Client: The target is the FeS cluster biogenesis domain-containing protein from Anaerobacillus.

Target sequence: MVFEISQSAAEFYKNEFVLGNNEAVRLFVRGAEGFFIGVEKDLLEKESHIIEKNGVKFFITENDQWHFEGKTLDFDPKTESMILS

Starting nanobody, numbered sequentially along the chain: QVKLQQSGGGLVQPGGSLRLSCAASESVSKTDAMGWYRQAPGNQRELVATITGYLMVYYADSVKGRFTISRDNAKNTVYLQMNNLEPGDTAVYYCNLEVFRGRDDYTEYWGQGTQVTVSS

Predicted structure:
């Protein structure tokens, strides 16, 4: 799976979450009648796609990986929002 | 029960602008998603834009660069600024709140709908 997280995006979530042992930042698919993404602190699943960036572990479970394939999560300082593109 | 009160909308000429607002009756957490879907007559309802308190933003390809979603957490309100409107944007716009209750456990709330008409 090819998926990138920028340094700035990882830094934002590093500051947002307090991660304990075995915890990581989960990226997932959500939305009624459509597909967009969510982020939350959750227990790391070893059978997932795991990315470590800026000292933060991120993971995407198998059922959600299709949405992230070939994309980059980046922080846009002009709009102060995360962009998946 | 969370209630969503929508405002804005109306009739505009092509190239015009409108701003939609949607206020939740209760506090909305950072993990909750707010946004808009739209439905034109004879079509399926489609996702337009969403935003979470963790700055995760989505736009449908058809509105990128023209629409801007934003959120005021203190007022539990989400806004959709719609610029350079086209006749294809004509639809009823429904505010949506997706409350996160845990992995794979969500509750959806819908606003009453707001008509947007773009006509020359």

Consultant: All structures and binding outcomes here are computer predictions, not measurements.

Client: The first trial is F100→Y in the nanobody's CDR3, where F100 lies against target F28 and E40. How does it fare?

Consultant: It is predicted to be neutral, so the starting design remains the reference, our basis for comparison. Tyrosine keeps the packing and adds hydrogen bonds to target R26 and E40, which may only replace bonds to water.

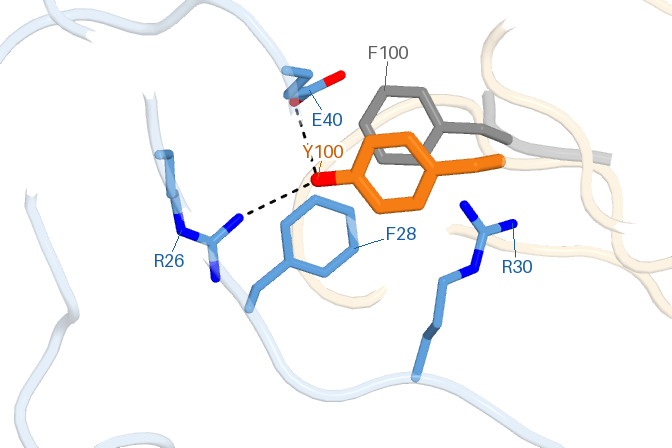
F100→Y near target R26, F28, R30 and E40, with the old side chain gray, the new one orange and target residues blue. Here and below, any dashes link polar atoms that lie close in one sampled model; a bond that most other predictions lack is treated as absent in the text.

Client: What about R103→H in CDR3? The arginine forms salt bridges with target D42 and E45 but sits against the like-charged R26.

Consultant: The prediction is level, and the reference stays. Histidine gives up the salt bridges and hydrogen-bonds to R26, so lost attraction and relieved repulsion may cancel.

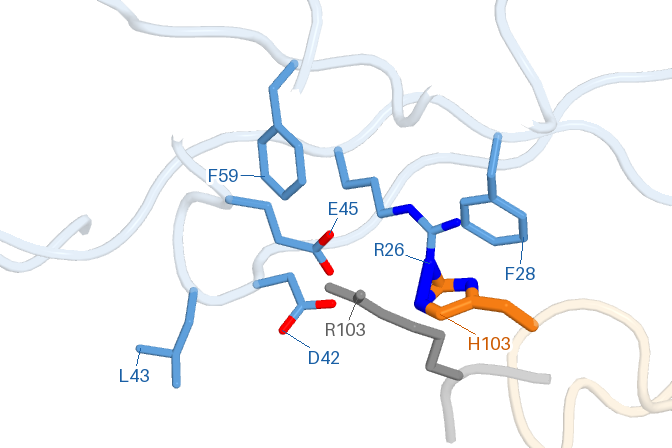
R103→H near target R26, D42 and E45.

Client: Next come K30→R in CDR1 and Y58→F in CDR2. K30 pairs with target E16, and Y58 rests on target F36.

Consultant: The pair is predicted to be tolerated, without gain, and is not kept. Both contacts survive, suggesting that either positive side chain serves and that the tyrosine hydroxyl is dispensable.

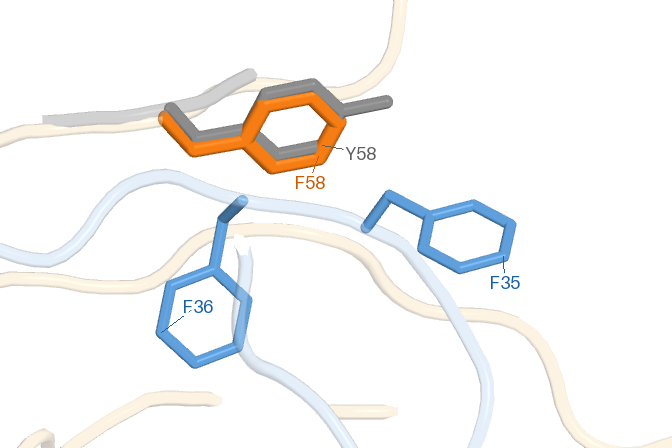
Y58→F near target F35 and F36.

Client: And T52→N with Y54→L, both in CDR2? T52 grazes target R30, while Y54 packs against E16, F17 and V39 and hydrogen-bonds through its backbone to Y13.

Consultant: These score about even with the reference, which stands. N52 only brushes target V39, and leucine reproduces the contacts of Y54, so a ring seems unnecessary there.

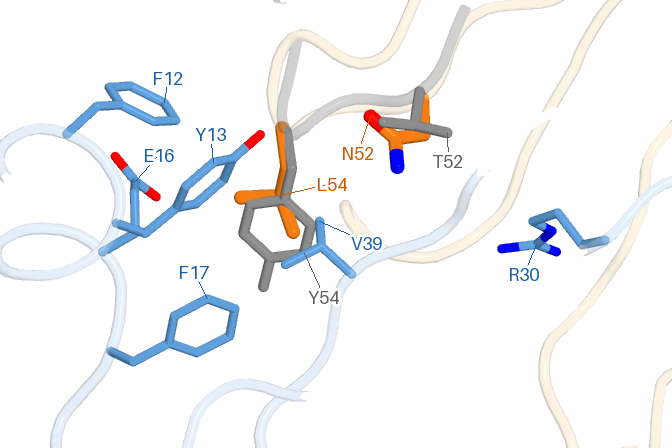
T52→N and Y54→L near target Y13, E16, F17, R30 and V39.

Client: How about T31→I in CDR1 with F100→W? T31 makes a backbone hydrogen bond to target R30, and F100 touches F28 and E40.

Consultant: This design comes out ahead in the prediction and becomes the reference. I31 keeps the backbone bond and adds packing on target F28 and E40, while W100 lies against F28 and R30 and hydrogen-bonds to E40. Larger side chains probably cover this patch more fully, though neither mutation can be credited alone.

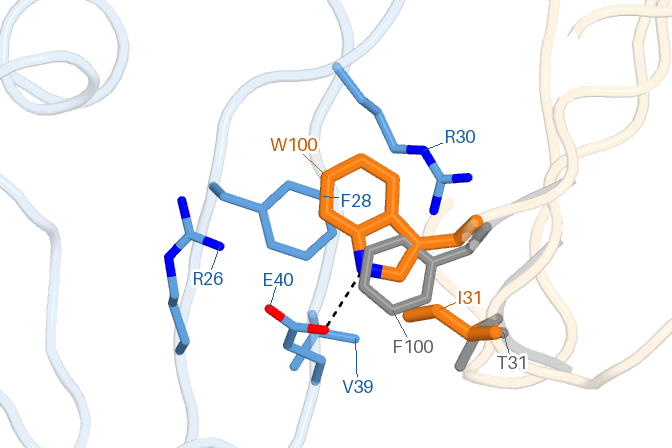
T31→I and F100→W near target F28, R30 and E40.

Client: What does E98→R do in CDR3? E98 has packing, a salt bridge and a hydrogen bond with target R30, and also bonds to the G31 backbone.

Consultant: It is predicted to be severely damaging and is dropped. The model finds no reliable way to place the binder. Presumably the reversed charge turns attraction to R30 into repulsion.

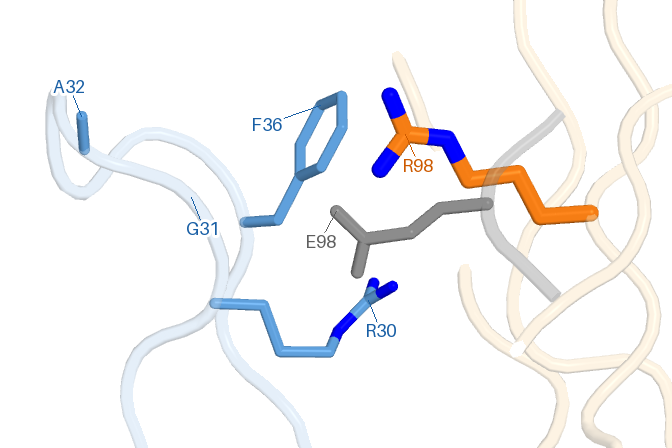
E98→R near target R30, G31 and F36.

Client: Then E98→P with Y58→M, replacing that same partner of target R30 and the ring on target F36?

Consultant: The combination is inferior by the score, so the reference holds. P98 touches target F36 and M58 moves to F35 and I37, while binder I31 loses its bond to R30. Removing the salt bridge is a plausible cause, but the two effects are not separated.

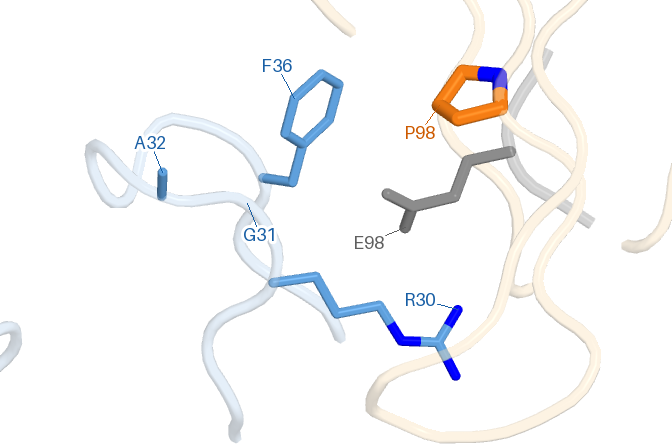
E98→P near target R30, G31 and F36.

Client: Now Y58→D with R103→Q. Y58 sits on target F36, and R103 contacts R26, D42 and E45.

Consultant: That comes out behind in the prediction and is set aside. D58 still meets F36, but Q103 has no lasting contact. Since histidine gave up the same salt bridges without evident cost, the charge against F36 is a reasonable suspect, though either mutation could contribute.

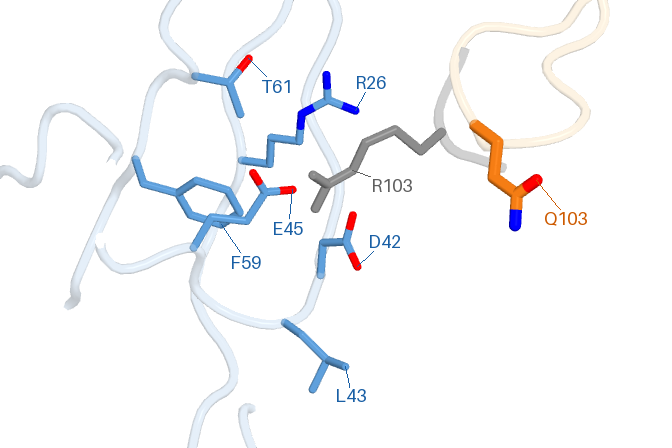
R103→Q near target R26, D42 and E45.

Client: What happens with A33→Y in CDR1, where alanine touches target F36?

Consultant: It is predicted to be beneficial, giving a new reference. Tyrosine packs on target F36 and I37 and hydrogen-bonds to the F36 backbone. The binder shifts: L47 and T50 engage target F35 and M56 reaches G38, while I31 releases R30 and the framework leaves target E33. The large ring appears to anchor a different fit along this strand.

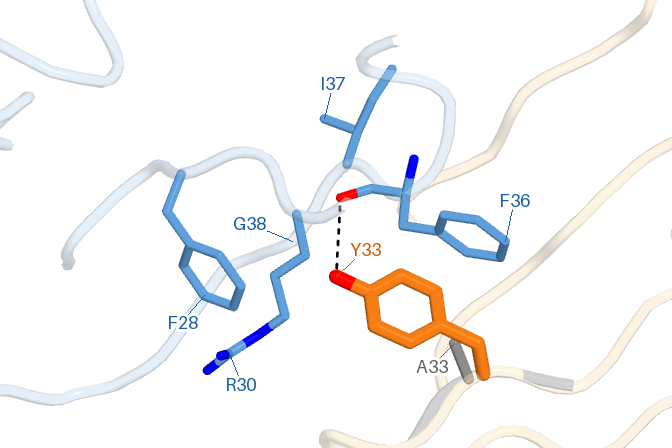
A33→Y near target F36, I37 and G38.

Client: And V57→K in CDR2? Valine lies against target S81.

Consultant: The result is far inferior by the score and is discarded. Lysine still touches S81, but the binder moves, and Y33 and T50 lose their bonds to the target backbone. Compact, branched valine may hold this segment in shape better, although the local contact does not explain the drop.

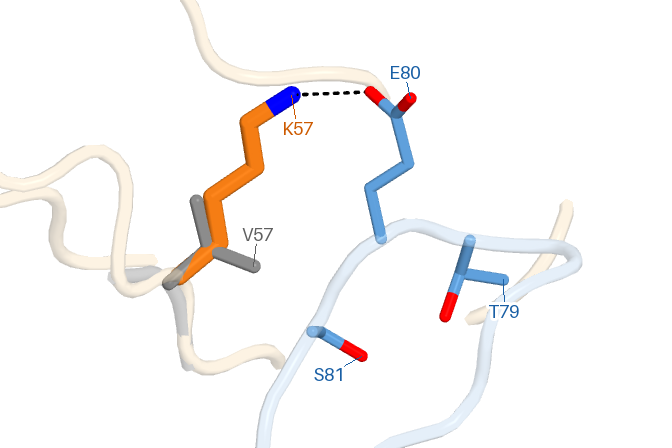
V57→K near target T79, E80 and S81, with the old binder laid onto the new pose.

Client: What of L55→W with V57→H in CDR2? L55 packs on target F12 and pairs backbone to backbone with M82, and V57 touches S81.

Consultant: Together they are predicted to be strongly deleterious, leaving the reference unchanged. The local contacts persist, and H57 even hydrogen-bonds to S81. However, binder T50 loses its bond to target F35, M56 leaves G38, and Y33 switches its bond from F36 to I37. Added bulk may disturb how the binder sits.

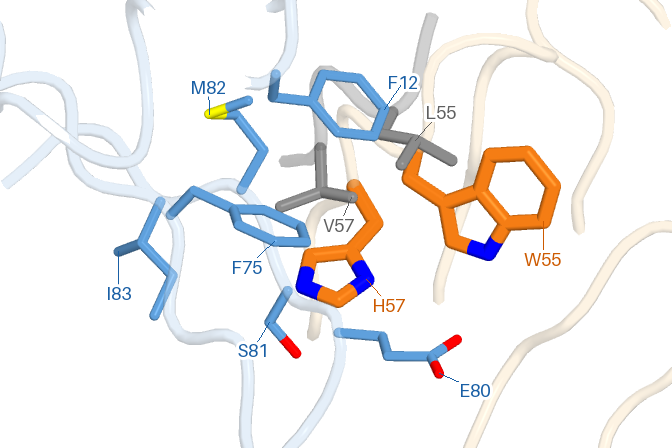
L55→W and V57→H near target F12, S81 and M82.

Client: How about L55→V with W100→N? L55 meets target F12 and M82, and W100 now rests on R30.

Consultant: This falls far behind in the prediction and is not adopted. No dependable binding arrangement emerges. Shrinking both side chains probably removes packing at two separate sites, but their shares are unknown.

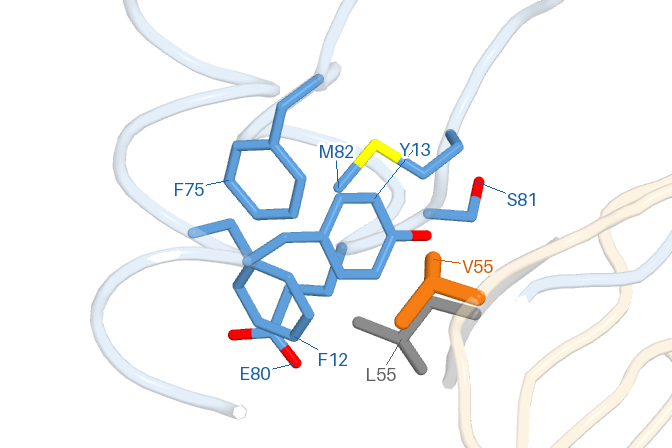
L55→V near target F12 and M82, with the variant laid onto the earlier design's pose.

Client: What about E98→R on the current reference, where E98 touches target F36?

Consultant: It is predicted to be advantageous and is carried forward. R98 also packs on F36. Binder Y33 gains bonds to the backbone of target I37 and G38, and R103 pairs with the G31 backbone, although T50 loses its bond to F35. Only A33→Y separates this from the earlier E98→R trial. In the shifted pose, E98 no longer pairs with R30, so the reversal likely sacrifices little.

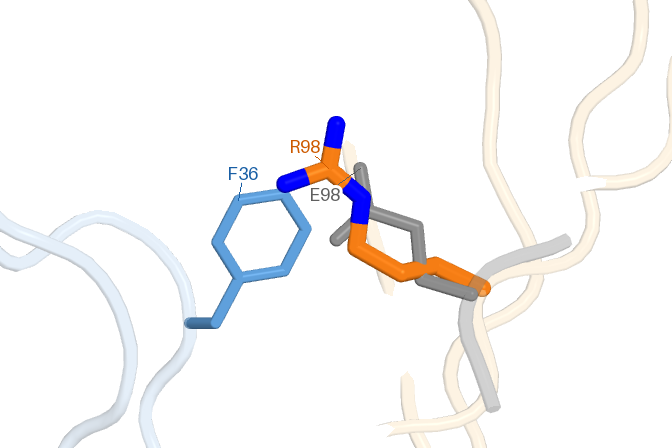
E98→R near target F36.

Client: And L55→W alone, replacing the leucine that contacts target F12 and M82?

Consultant: It is predicted to be highly damaging, so leucine stays. Tryptophan keeps both contacts, but binder I31 leaves target F28 and E40, and Y33 loses its bond to I37. The large ring may be accommodated only at the expense of CDR1, which could also explain the result with V57→H.

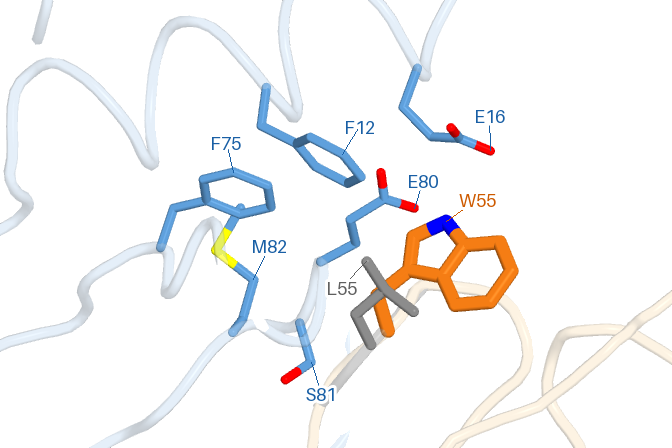
L55→W near target F12, F75 and M82.

Client: What does Y54→K do? Tyrosine covers target E16, F17 and V39, with its backbone bonded to Y13.

Consultant: It comes out far behind in the prediction and is rejected. Lysine retains Y13 and F17 but loses E16 and V39, forming no salt bridge. As leucine was tolerated in an earlier pair, this site probably needs nonpolar bulk more than a partner for E16.

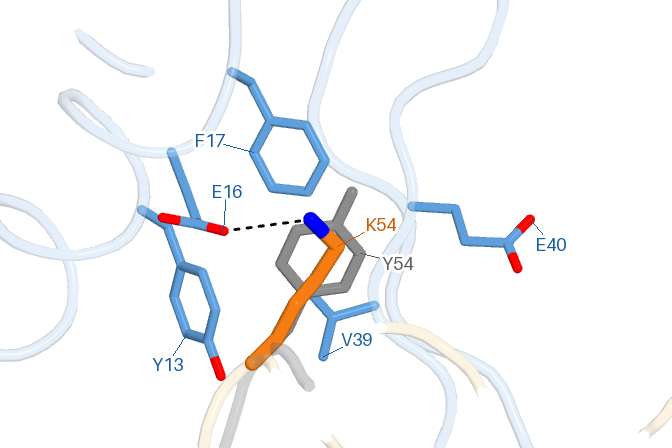
Y54→K near target Y13, E16, F17 and V39.

Client: And T50→D in CDR2, where threonine rests on target F36?

Consultant: By the score it is greatly inferior, and the reference stands. Aspartate forms a salt bridge with target R30, but the binder shifts, Y33 loses its packing and bond with F36, and I31 leaves F28. The new charge pair apparently cannot repay those losses.

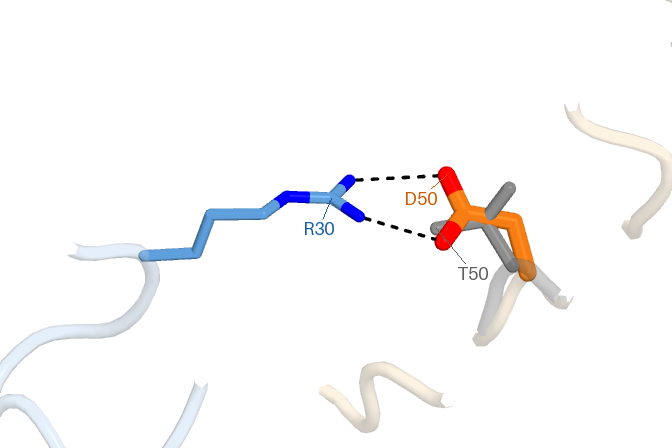
T50→D near target R30, with the old binder laid onto the new pose.

Client: Which design is best overall?

Consultant: The one carrying T31→I, A33→Y, E98→R and F100→W. It is far superior to the start by the score, with a confidently modelled interface.

Final sequence: QVKLQQSGGGLVQPGGSLRLSCAASESVSKIDYMGWYRQAPGNQRELVATITGYLMVYYADSVKGRFTISRDNAKNTVYLQMNNLEPGDTAVYYCNLRVWRGRDDYTEYWGQGTQVTVSS

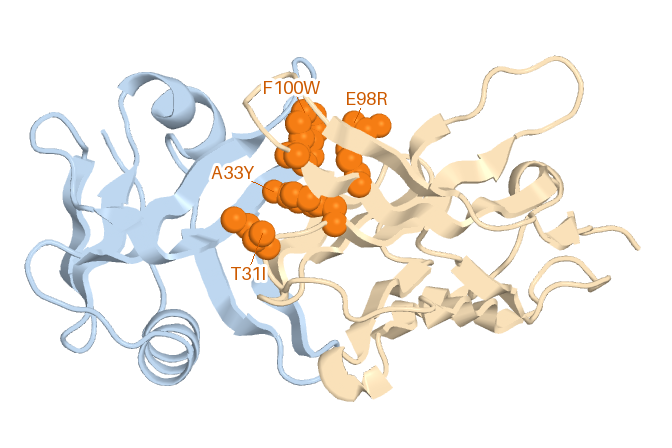
The whole final complex, with the target pale blue, the binder pale orange and the side chains that differ from the start as orange spheres.

Client: So what does this target want from a binder?

Consultant: The predictions favor covering target F35 through V39 with mostly uncharged side chains. Binder Y33 is central, packing on F36 and I37 while hydrogen-bonding to the target backbone. L47, T50, M56 and an aromatic residue at 58 surround it.

They also favor nonpolar bulk at binder 54 against target F17 and V39, leucine at 55 against F12 with its backbone paired to M82, and valine at 57 beside S81. I31 and W100, favored as a pair, end up on target F28 and E40 and on R30, G31 and F36, respectively. At the edges, binder K30 pairs with target E16, and R103 with D64.

Position 98 depends on the pose: glutamate is favored while it pairs with target R30, and arginine once Y33 has moved the binder. The predictions argue against tryptophan at 55, lysine at 54 or 57, aspartate at 50, and shrinking 55 and 100 together. An extra hydrogen bond or salt bridge offers little if it displaces the packing around target F36.